Researcher: The target is immunodominant antigen B from Staphylococcaceae. The site spans strands, loops and part of a helix, and the binder is a 64-residue minibinder.

Target sequence: MKKFTKVILAGGIALSTLLGTTATQFASQSNVAEAAAKPWYNYSGMTGHNGNFILDSNFKNAVKYNNVKINGYNIYADTQSALSYQKYSKEVKVHDQKIMKFASNKAIQAKFPVKKNHISQNQLAKVWGEGKVVKTEKGQSVYYTLNGNNIKFDIQNGYVTEVALGTVISN

Starting binder: MRLERVLDYLRREYPGDETAEMFLENAEGVRDEEDDEDLLEFAVFAFGEDQRDVVALARRLLRQ

The two are predicted to dock like this:
């Protein structure tokens, strides 16, 4: 396993790849492109007491490579996974999160709260850049698609309230 | 039906396994050949790296 970072947060623990220095240094020295493992991010615990991990570039990179795990569930956030597997999925509650699972450890979506009035839309945009803004009854949603992988941020009063990693198709 | 070979295998070899139980539940509504292939393809993904024997069976049946 490649070197990783462990971060202890209010309500949870995050583990992720350290992109760049450590893995790149070893690969460069060997003259072999030894498994540049896809970026990954593994979050365990509650999200509603914090949520700062959504501002972590390691999290964003793991979304880009479709390699995020939330409370033991691998989240397949691409549209094709939703199209193919939503009909075999069911929603379960895990901690303060809703997981649309299709196997014991696999899901097409994780919806999770973040601490209210904590992460502003401006802070989000510094990490995630410009997204597709859609007005909602209580505020707005900002959609991002990274390498075909979907994430939505719900925003009320200028602050993130909920995240949906992956999609569920209404039809 | 080819799907029944997977279902019988899961009942025999994976009693109590959560993914197998979900798969068996999803298969109860399937009654035609089109859904058979869809569920065999789903088995490859759902059982993935966790139950390689199930994946191998499903892939063999898809090639027939």

Modeller: That site offers aromatic side chains, including Y85, Y88 and F102, along with lysines K87, K90, K101 and K106. However plausible they seem, all structures and binding effects here are computed, not measured.

Researcher: Does D35->Q, in the binder's third helix, improve on the starting design?

Modeller: Yes, predicted binding improves, and this mutant becomes the current lead. Neither residue keeps a contact with the target, so the contacts don't explain why removing this charge helps.

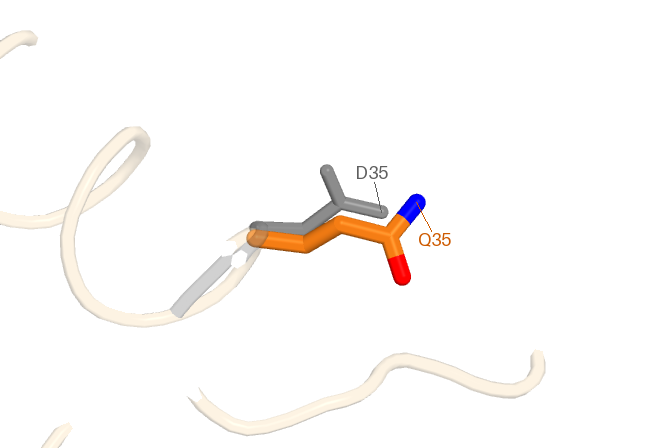
Binder change D35->Q, with the old side chain gray and the new one orange; target residues, blue in close-ups, are too distant to appear here. Only one of the repeated predictions is pictured each time, with dashes for its possible hydrogen bonds; some don't hold up in repeat predictions, and the text doesn't count them.

Researcher: How do you rate F42->L, in the same helix?

Modeller: Harmful, the predictions suggest, so F42 stays. Its ring rests against target Y85, Y88 and F102, while leucine reaches only the tyrosines. Binder A46 picks up contact with F102, but apparently cannot replace a broad aromatic face.

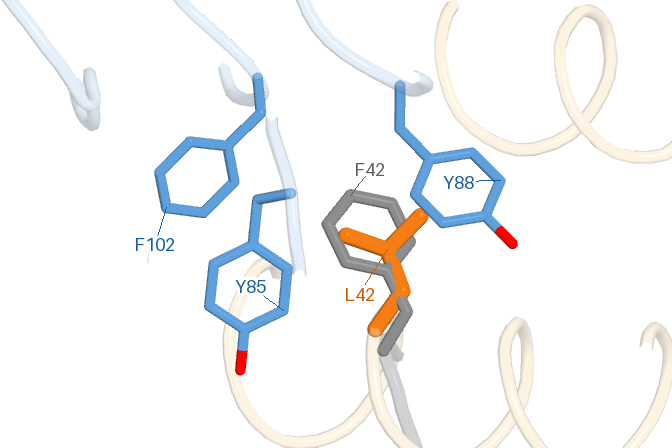
F42->L with target Y85, Y88 and F102.

Researcher: Up, down or flat after D50->V, in a binder loop?

Modeller: Predicted binding goes down, so D50 stays. Aspartate hydrogen-bonds to target N105 and forms a salt bridge with K106, whereas valine only grazes N105. The backbones of binder F45 and G48 gain hydrogen bonds to K106, but binder D38 loses its bridge to target K87. The polar losses probably outweigh the gains.

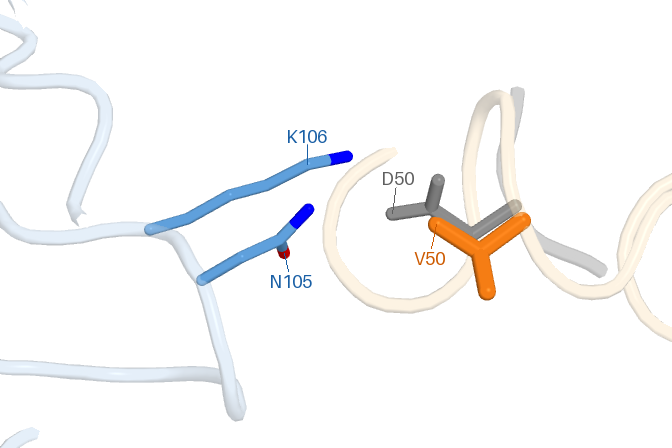
D50->V with target N105 and K106.

Researcher: Is D38->E/F42->K, both in the third helix, a stronger binder?

Modeller: No, it is predicted to be far weaker and is dropped. In the current lead, D38 pairs with target K87 and hydrogen-bonds to Y88, while F42 covers the aromatic patch. The mutant cannot be placed reliably. Lysine plausibly suits that patch poorly, but the effects of the two changes cannot be separated.

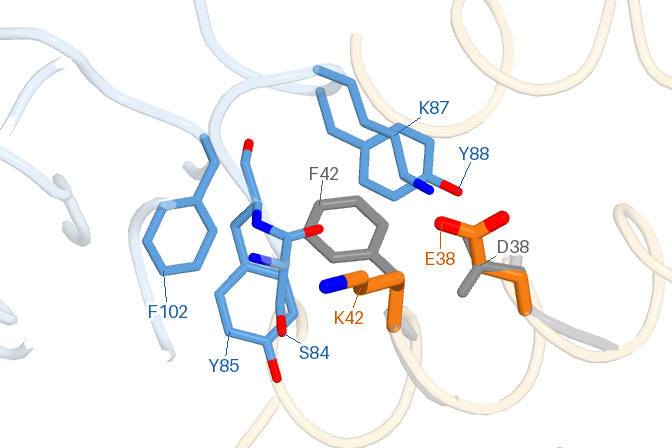
D38->E/F42->K laid onto the earlier design's pose, with target S84, Y85, K87, Y88 and F102.

Researcher: Should I expect a boost from E33->D/F45->V, also in that helix?

Modeller: Yes, a boost is predicted, and both changes join the current lead. Position 33 has no lasting target contact either way. F45 lies against target Y76, Y85 and F102, and valine gives up only Y76. A small hydrophobic group seems sufficient there, though neither change can be credited alone.

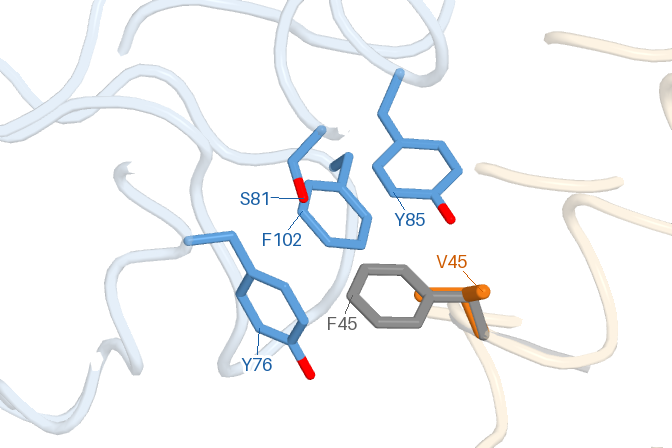
F45->V with target Y76, S81, Y85 and F102.

Researcher: Would M22->Y/D50->N, in the second helix and a loop, be a stronger or weaker candidate?

Modeller: Far weaker, by prediction, so neither is kept. M22 nestles among target K90, K101, F102 and A103, and D50 engages N105 and K106. No dependable binding arrangement emerges for the mutant. Tyrosine may crowd methionine's space, and asparagine lacks the charge for a salt bridge; either or both could be responsible.

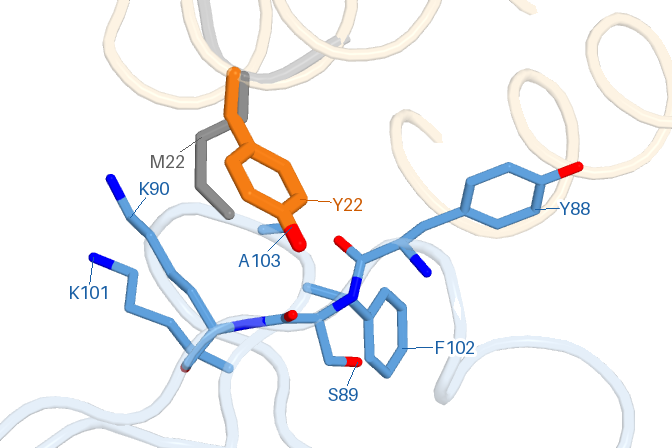
M22->Y laid onto the earlier design's pose, with target residues including K90, K101, F102 and A103.

Researcher: Does the loop change E49->D improve on the current lead?

Modeller: No, modelled binding is on a par, and E49 stays. Both acids lack a stable target partner, which may be why shortening the side chain matters little.

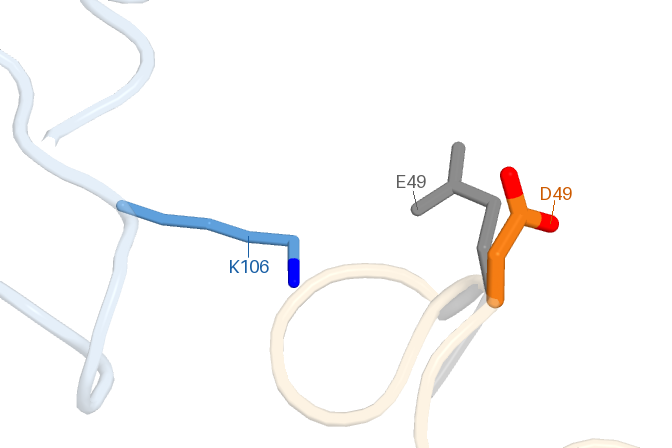
E49->D with target K106.

Researcher: How do you rate N26->A/D38->F, spanning the second and third helices?

Modeller: Very harmful in the predictions, so it is set aside. N26 leans on target Y88 and hydrogen-bonds to its backbone, while D38 pairs with target K87. The mutant's placement is uncertain, but neither new side chain could supply those polar bonds. This pair alone doesn't show which loss matters.

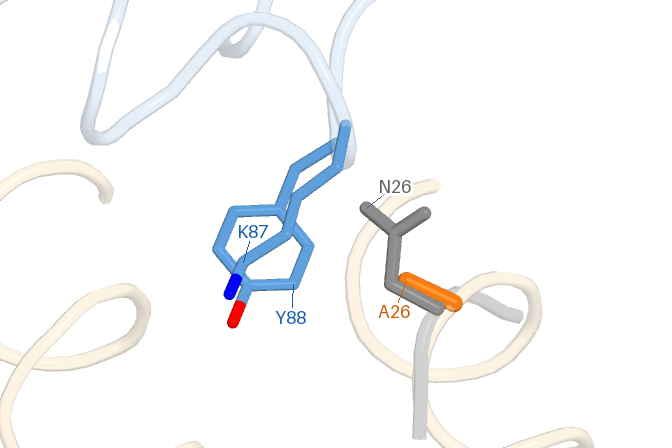
N26->A with target K87 and Y88.

Researcher: Up, down or flat after E28->R, in the second helix?

Modeller: Flat, as computed, so E28 remains. Neither side chain steadily engages the target, which probably lets this position tolerate a charge reversal.

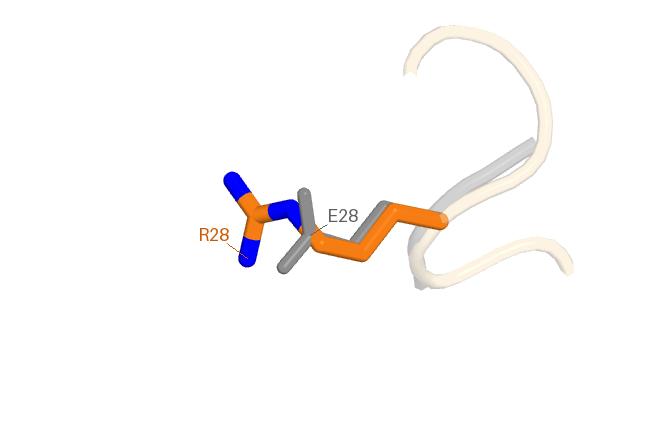
E28->R, with no target residue near enough to draw.

Researcher: Is D38->F alone a stronger binder?

Modeller: No, it is predicted to be far weaker and is discarded. Phenylalanine cannot form the salt bridge to target K87, and the complex has no reliable geometry. Losing that charge pair, or adding bulk, may be the cause. This change could account for the N26->A/D38->F result, leaving alanine's own effect unknown.

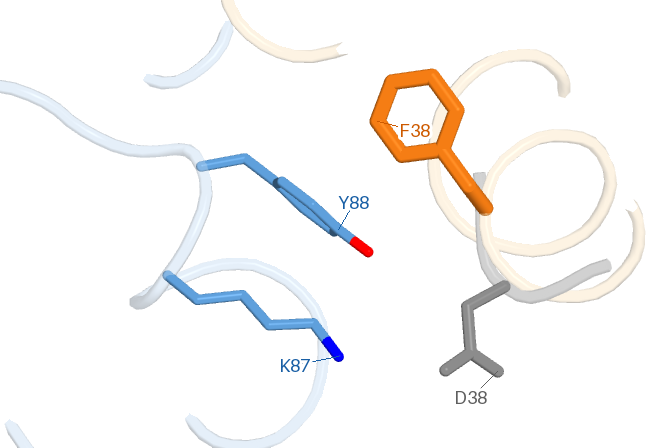
D38->F with target K87 and Y88.

Researcher: Should I expect M22->H to boost binding?

Modeller: No, expect a large decline, so M22 stays. Histidine still touches target K90 and F102 and adds a hydrogen bond to the backbone of Y88, but loses K101 and A103. Flexible, nonpolar methionine probably fits the ring and the lysines' hydrocarbon stems better than a rigid, polar group does.

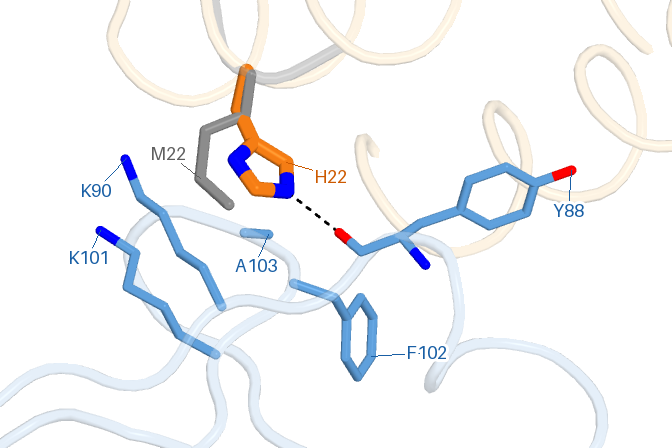
M22->H with target Y88, K90, K101, F102 and A103.

Researcher: Would E18->D, in the second helix, be a stronger or weaker candidate?

Modeller: Neither; it is modelled as equivalent, and E18 is retained. Both acids form a salt bridge with target K101 and sit against S104, so either length seems adequate.

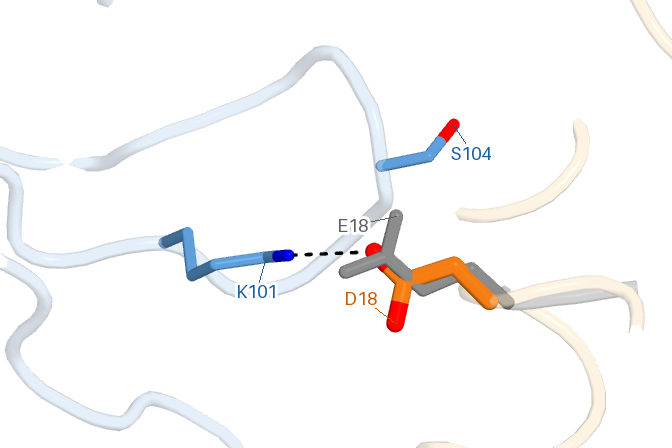
E18->D with target K101 and S104.

Researcher: Does D36->E, in the third helix, improve on the current lead?

Modeller: Yes, predicted binding improves, and the change is carried forward. Position 36 holds no target contact before or after, but nearby binder D38 regains a hydrogen bond to target Y88. The benefit may therefore be indirect.

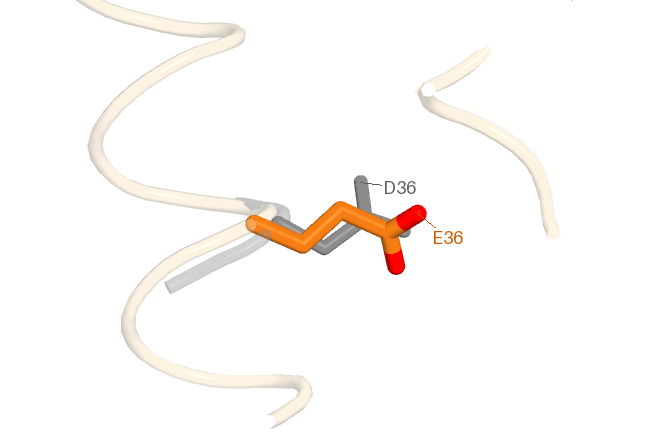
D36->E, with no target residue close enough to show.

Researcher: How do you rate M22->K?

Modeller: Most likely very harmful to predicted binding, so methionine remains. No trustworthy placement replaces its fit against target K90, K101, F102 and A103. A positive charge between lysines could be repelled. Together with histidine's result, this suggests the spot prefers a nonpolar side chain.

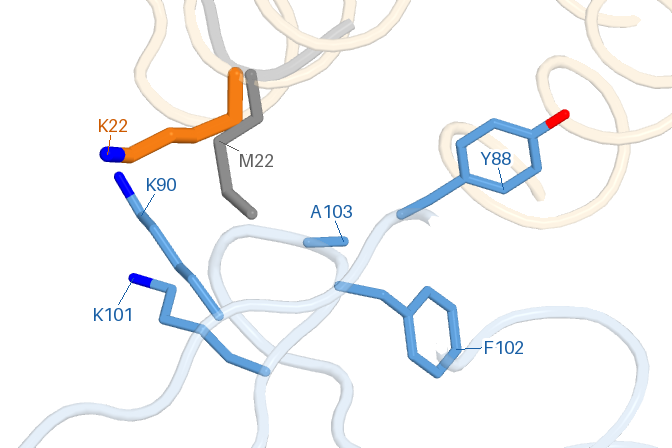
M22->K laid onto the earlier design's pose, with target Y88, K90, K101, F102 and A103.

Researcher: Up, down or flat after N26->Y?

Modeller: Sharply down in the predictions, so N26 stays. Tyrosine preserves both the contact with target Y88 and the hydrogen bond to its backbone, but binder M22 loses touch with target K101. The larger ring may disturb that neighbour, though the contacts hardly explain so large a drop.

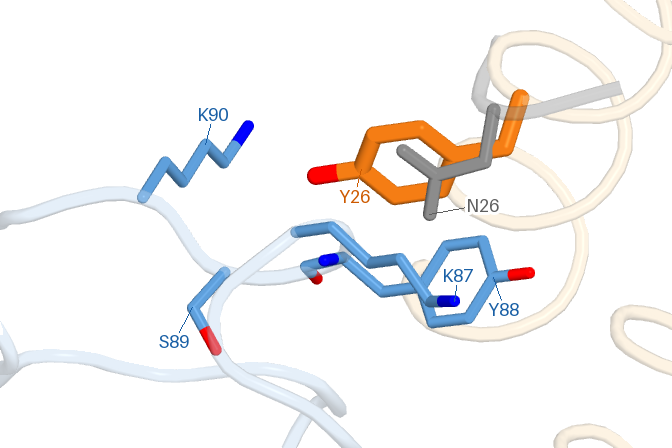
N26->Y with target K87, Y88, S89 and K90.

Researcher: Is T19->L, in the second helix, a stronger binder?

Modeller: No, it is expected to be far weaker and is not kept. Threonine sits against target A103 and hydrogen-bonds to both the backbone and side chain of S104. The mutant has no well-defined bound position. Leucine is larger and lacks a hydroxyl, so it probably suits this polar spot badly.

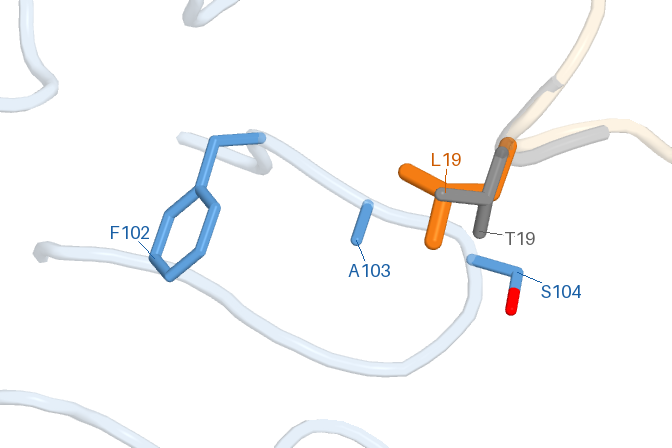
T19->L laid onto the earlier design's pose, with target F102, A103 and S104.

Researcher: Which design is best overall?

Modeller: The one carrying E33->D/D35->Q/D36->E/F45->V, which is predicted to bind far better than the start. Of those positions, only 45 steadily touches the target.

Its sequence: MRLERVLDYLRREYPGDETAEMFLENAEGVRDDEQEEDLLEFAVVAFGEDQRDVVALARRLLRQ

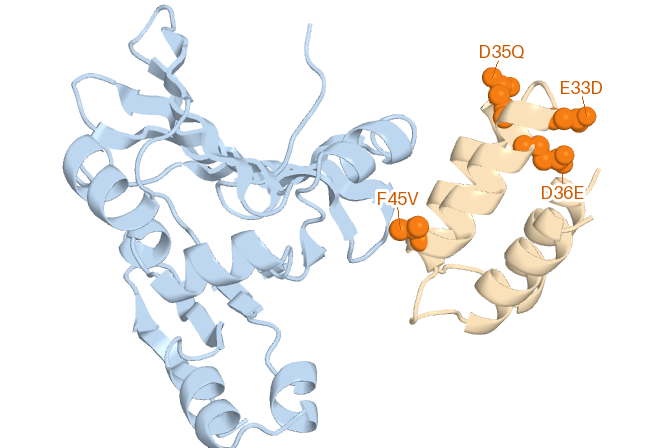
The final complex, with the target pale blue, the binder pale orange and side chains that differ from the start as orange spheres.

Researcher: What does this target want from a binder?

Modeller: The predictions favor hydrophobic contacts supported by well-matched polar ones. Binder F42 spreads an aromatic ring across target Y85, Y88 and F102, flanked by binder L39 and V45, where a small hydrophobic group suffices. Binder M22 supplies a flexible, nonpolar chain beside target K90, K101, F102 and A103.

Around these, they favor acids at binder positions 18, 38 and 50, facing target K101, K87 and K106 respectively, with either acid serving at 18. Compact hydrogen-bonding side chains suit binder T19, opposite target S104, and binder N26, opposite target Y88. Third-helix positions outside the interface, such as 35 and 36, are also worth varying.

They argue against trading the acids at 38 or 50 for hydrophobic groups, putting histidine or lysine at 22, removing the ring at 42, and placing bulky side chains at 19 or 26.